Q: The target is a heavy metal resistance protein from Alphaproteobacteria.

Target sequence: MIQSARTYLLVSFLLATLAGTVAAWSTTTYFASRVQEPSLHQMIHRDLRLTSQQSAQVAEIEARYSAQRQRRENEMRAANARLAASIETDRQLSAEVQAAIEDFHLAMGELQMETIRYVFEIRETLTPEQQTRFDATVTAYLTEQEL

Starting minibinder: SEFAEKLREILAAALHSPSVLERVKSRVLRFLDRAEEEDRALAGIVPEPEREERRDRVERAAARMVIAAIESTQASEYRVVRRLQ

This is the structural model for those sequences.
């Protein structure tokens, strides 16, 4: 009786330890995979089976968009640095605080418009069949933002 | 207070979602109300120059709370762009 009870406790402890380890490992692996989001770039180049001509057109569009994006991100970053400094200094809606807010808003709006244009430019290089898969992916990304 | 109103104006100019604005405003106001209660408890105990310095530190902390809230909202808006690249 005492020997059997000790055996059950040891086995139960080992099983609980193993289950806890597997659960923790699985949870950590799951969150790590969720941090790396699929990108439109990956879908375009891996899933659409672009021709050589399409690949060259897409690469040119992507290079131009990457440069535009970098410029807008720099503008947004600079506006935020000014915003933080001016809020801490002025501690009111001063002209400098307001200008920094407006500069960020304008840069973000331009980036969003450039991104929409980029999506349509890529789409125009695609066949109707490729467009169907492309549109489904874009729609999925846009629908996830409602959360 | 006048300082709370100045911060509210910054938040209203920077945040577009009414629910986000209200949550951030409530958090900042609770922080300032608690700090005001603590300052009143120090009246007559702590010298006035030290109380004024504490009030300035509180105001800087509240300003940083506003900055962080604005940056968090901007990061959320940027996620759409990141996914479409």

A: All structures and outcomes here are computed predictions, with nothing measured in a lab.

Q: What does the binder substitution I10N do?

A: Predicted affinity is lower, so the starting design remains the parent, the one each step builds on. In the binder's first helix, I10 nestles against target I87, Q92, L93 and V97. With asparagine there is no reliable pose, probably because a polar amide suits this mostly greasy patch poorly.

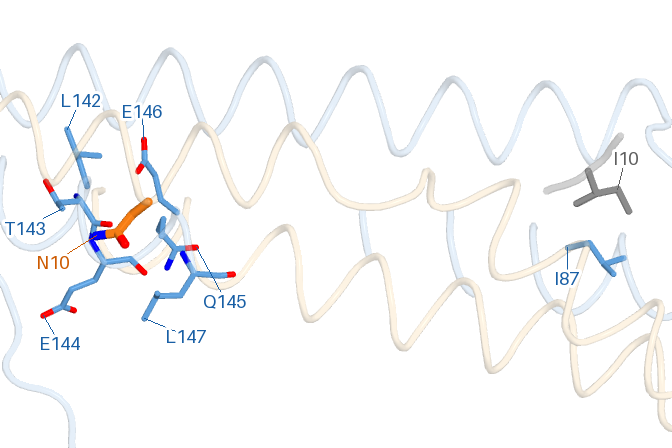
I10N overlaid on the parent's pose near target I87 and L142 to L147, with the old side chain gray, the new one orange and target residues blue. Dashes in these pictures mark polar contacts in a single prediction; some don't hold up in repeat predictions, and the text doesn't count them.

Q: And V81I, in the third helix?

A: Computed binding goes up, and this becomes the parent. Valine touches target L111 and Q112; isoleucine keeps both and also reaches T115, so its extra carbon may fill spare room. The pose shifts, and binder L84 loses contact with target V119.

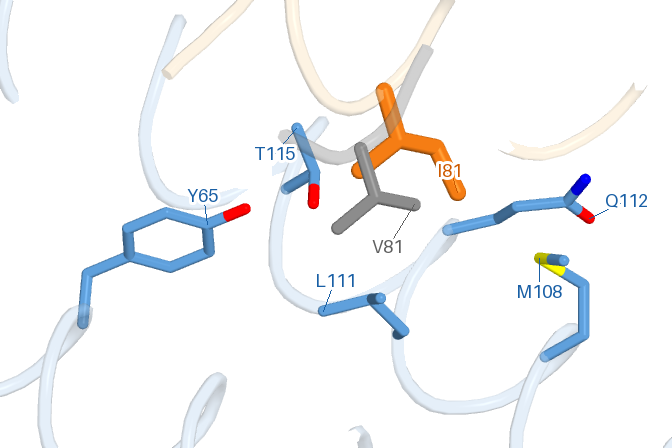
V81I beside target M108, L111, Q112 and T115.

Q: What about A68N, in the same helix?

A: It is expected to hurt and is dropped. Neither side chain has a steady target contact, and although the pose moves, the contacts don't explain the loss.

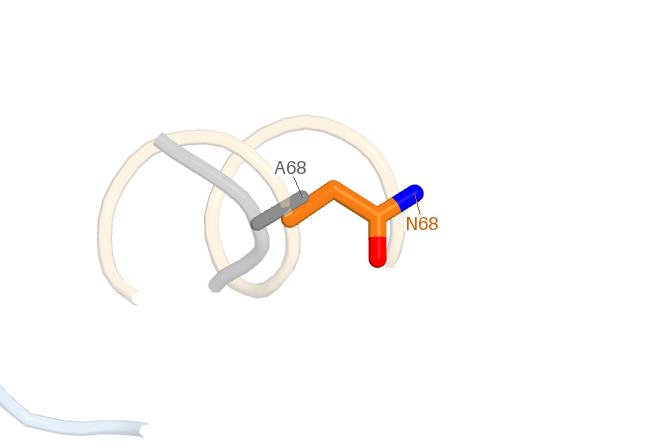
A68N with the old binder overlaid on the new pose, and no target residue near enough to draw.

Q: How do I10A and S72Q fare together?

A: They give a large predicted loss, and neither is kept. The binder can no longer be placed with confidence. Alanine may be too short for the patch around target I87 and L93, but S72Q could share the blame, even though S72 has no steady target contact.

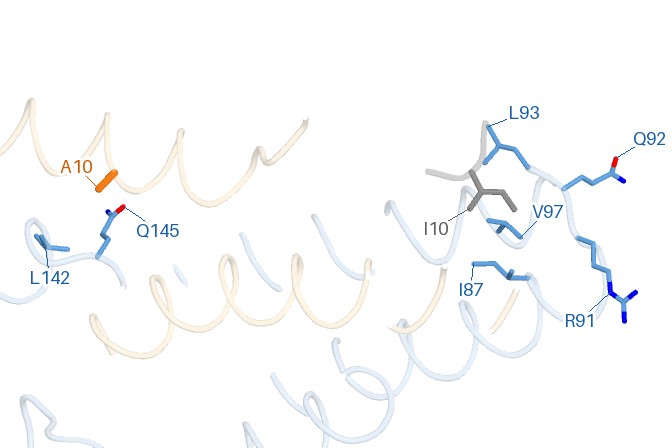
I10A overlaid on the parent's pose, near target I87, Q92, L93 and V97.

Q: What happens with Q74V?

A: Computed binding goes down sharply, so the parent stays. From the third helix, Q74 hydrogen-bonds to target N80 and rests against F104. Valine is shorter and its side chain cannot make that bond, which plausibly explains why no dependable pose emerges.

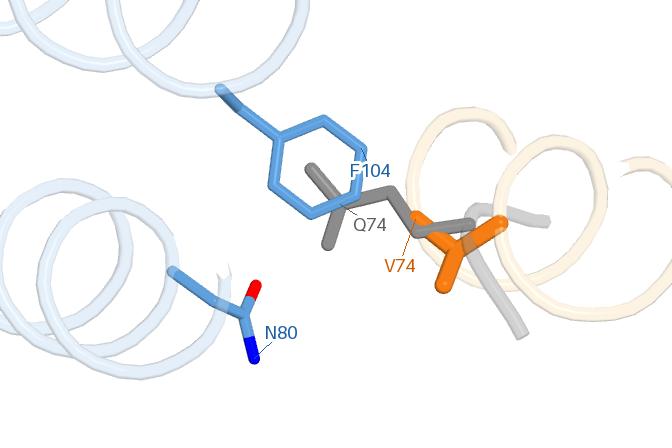
Q74V with target N80 and F104.

Q: And R82M, near the binder's C-terminus?

A: This is a poorer predicted binder and is set aside. R82 lies against target R34 and E37, forming a salt bridge with the latter, whereas methionine only grazes R69 and E73. Losing the charge may outweigh the contact that binder I81 gains with target M108 in the shifted pose.

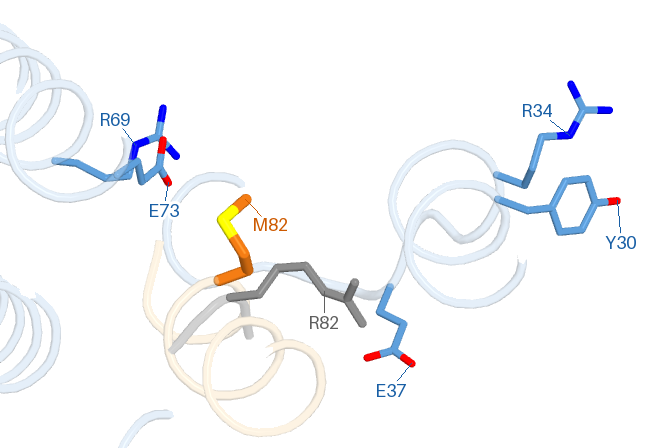
R82M among target R34, E37, R69 and E73.

Q: What does the step to I67V bring?

A: Predicted affinity is about the same, and the parent keeps I67. Both side chains sit against target A84 and I87, so the extra carbon seems dispensable. Elsewhere, binder A63 gains contact with target E88, while binder R82 no longer packs against target E37.

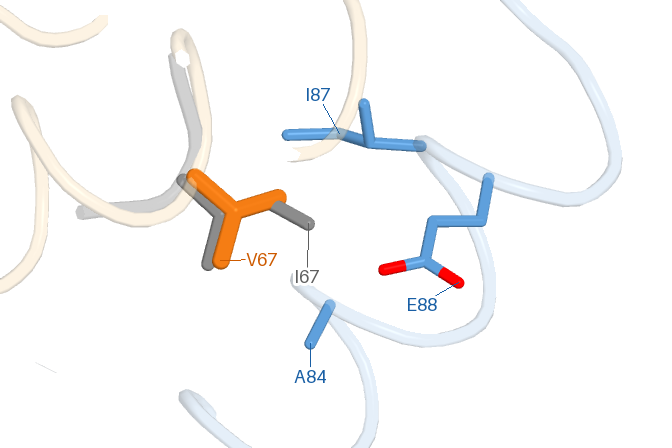
I67V next to target A84, I87 and E88.

Q: What if I10V comes with I67Y?

A: Predicted affinity is far lower, and both are discarded. Of I10's four target partners, valine keeps only L93. Tyrosine meets target L83 and A84 but leaves I87, the pose shifts, and binder H16 parts from target H105. Too little bulk at one site or too much at the other could be responsible.

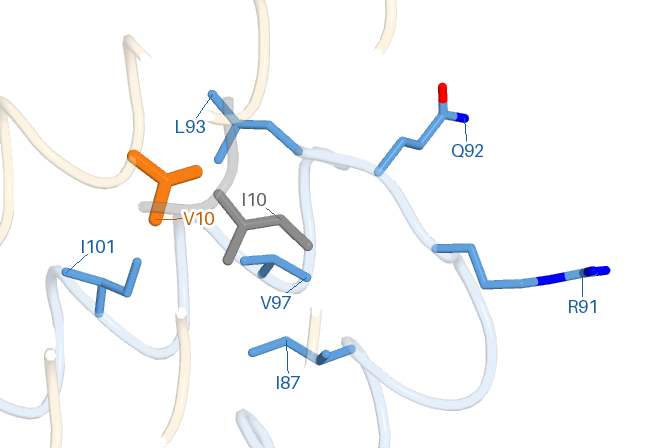
I10V with target I87, Q92, L93 and V97.

Q: How about A69V with I81V?

A: The pair is expected to hurt badly and is not carried forward. No trustworthy pose remains. I81V undoes the substitution that reached target T115, but this loss is larger than that gain. That suggests A69V also costs something, although A69 has no steady target contact.

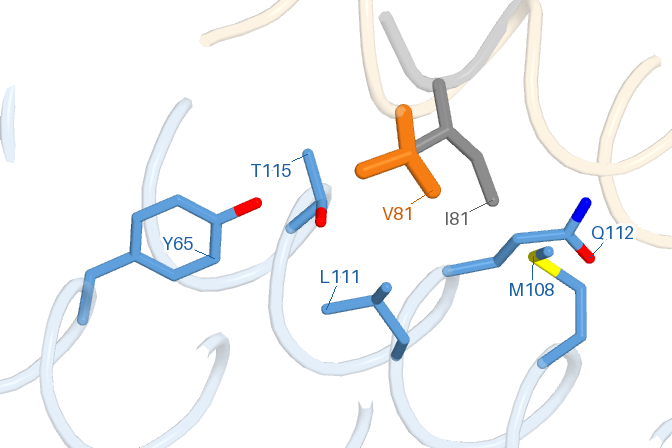
I81V beside target M108, L111, Q112 and T115.

Q: And E71L, in the middle of the third helix?

A: It is a much poorer predicted binder, so E71 stays. Glutamate only brushes target T27 and A84, yet leucine leaves the pose uncertain. Such faint contacts don't account for so large an effect.

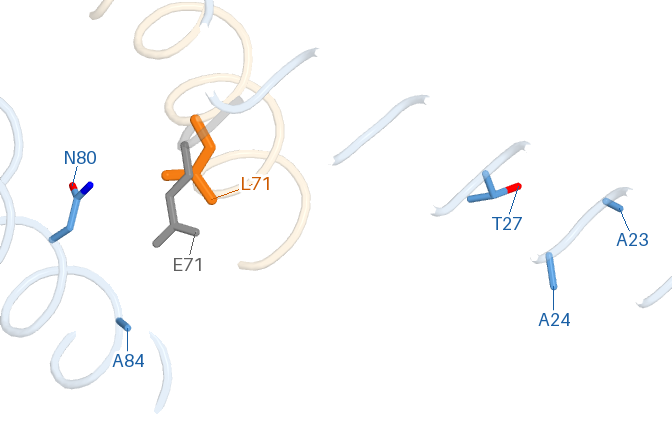
E71L near target T27, N80 and A84.

Q: What comes of A14Q plus I67R?

A: Computed binding falls steeply, and the parent is unchanged. A14, in the first helix, touches target I101, while I67 covers target A84 and I87. Longer, polar side chains probably fit these nonpolar spots badly, but with two substitutions and no reliable pose, neither can be singled out.

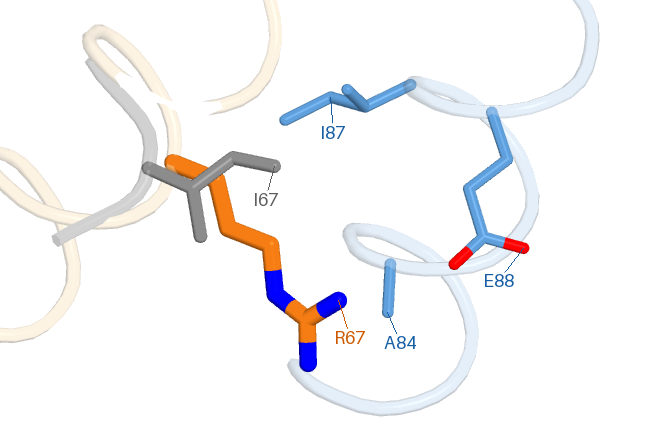
I67R with target A84, I87 and E88.

Q: What about Y78P with Q85L?

A: The predicted loss is large, and both are left behind. In the parent, Y78 lies against target F31, E73, M76, M108 and L111 and hydrogen-bonds to R69 and E73. The binder's terminal Q85 pairs backbones with target H41, touches Y65 and hydrogen-bonds to R69. The variant has no convincing pose. Proline removes the ring and may distort the helix, while leucine lacks a polar side chain; either could matter.

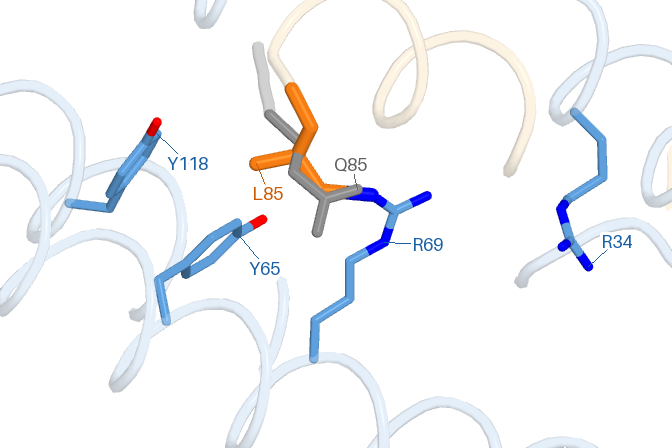
Q85L near target R34, Y65, R69 and Y118.

Q: How does A63E do?

A: Predicted affinity drops a long way, so alanine is retained. This third-helix residue just skims target I87, and with glutamate the binder's placement is uncertain. A larger, charged side chain may crowd that spot or be repelled by target E88.

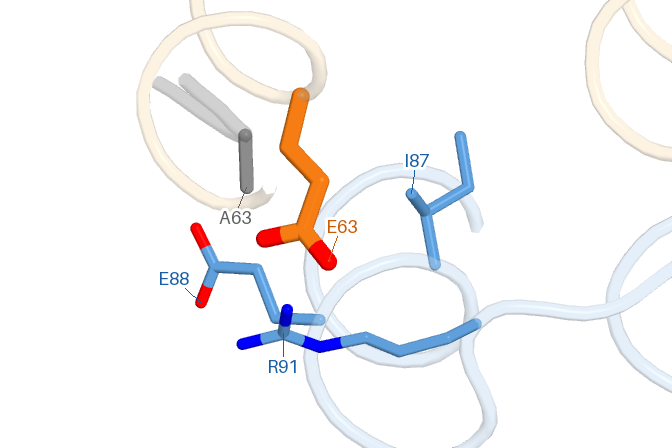
A63E beside target I87, E88 and R91.

Q: And D56E together with S76E?

A: This step is a predicted gain, and both third-helix substitutions enter the parent. E56 preserves D56's salt bridge to target R91, and E76 lightly touches target W25, where serine had no steady contact. The pose shifts, and binder R82 loses its packing and salt bridge with target E37, so that bridge appears not to be essential. Neither substitution can be credited separately.

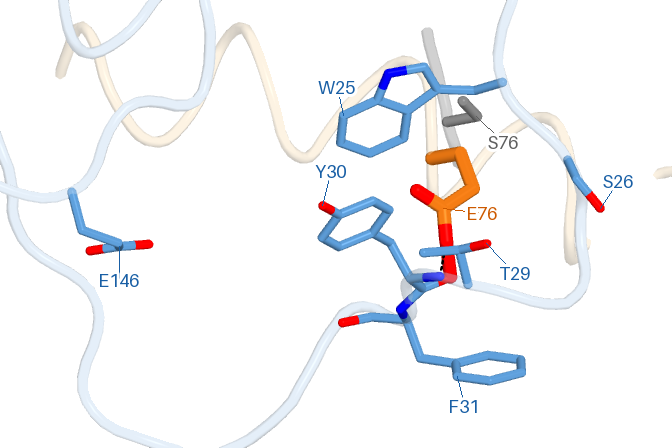
S76E near target W25, S26, T29, Y30 and F31.

Q: What does L15I do, in the loop after the first helix?

A: It makes a better predicted binder, which becomes the parent. Neither leucine nor isoleucine holds a steady target contact. The pose moves and binder I70 loses touch with target L83, so the contacts leave the gain unexplained.

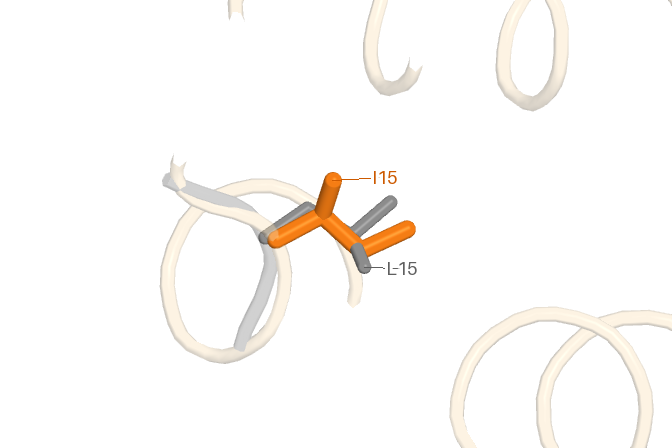
L15I, with no target residue close enough to show.

Q: And E71R?

A: Computed binding is essentially level, and the parent keeps E71. Glutamate grazes target A84, arginine grazes N80 as well, and binder R64 stops packing against target E88. Since either charge is tolerated and leucine is not, polarity may be what this position needs.

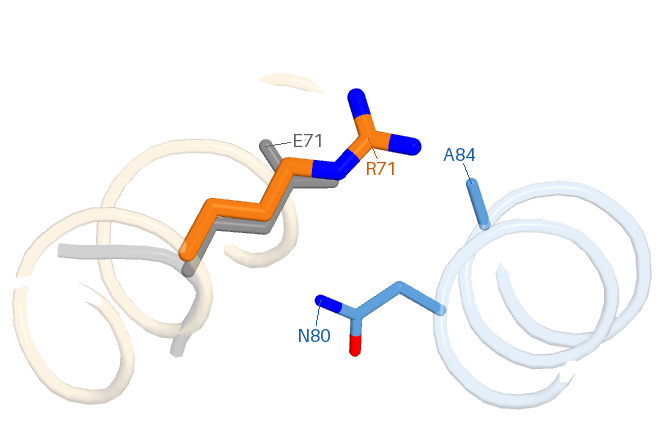
E71R with target N80 and A84.

Q: Which design comes out best overall?

A: The one carrying L15I, D56E, S76E and V81I. Its predicted affinity is far higher than the starting design's, and its interface is modelled with confidence.

Final sequence: SEFAEKLREILAAAIHSPSVLERVKSRVLRFLDRAEEEDRALAGIVPEPEREERRERVERAAARMVIAAIESTQAEEYRVIRRLQ

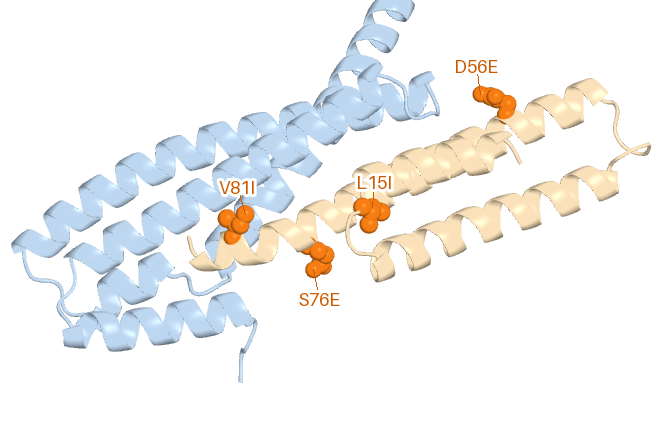
The final complex, with the target pale blue, the binder pale orange and the side chains that differ from the start as orange spheres.

Q: So what does this target want from a binder?

A: The predictions favor two helices presenting well-sized nonpolar side chains. On the first, I10 covers target I87, L93 and V97, and small A14 meets I101. On the third, isoleucine or valine at 67 suits target A84 and I87, the ring of Y78 spans target M76, M108 and L111, and isoleucine is preferred to valine at 81, where it reaches target T115.

Polar contacts accompany this packing in the favored design. Binder Q74 hydrogen-bonds to target N80, Y78 to target E73, and Q85 to target H41, Y65 and R69. Binder E56 and E59 pair with target R91, and binder R64 with target E88. The predictions also favor isoleucine at 15 and the combination of E56 and E76, for reasons the contacts don't settle.

They argue against asparagine at binder positions 10 or 68, glutamate at 63, and nonpolar replacements for E71, Q74 or R82. Smaller residues at 10, bulky ones at 67 and proline at 78 also look risky, though that evidence comes only from paired substitutions.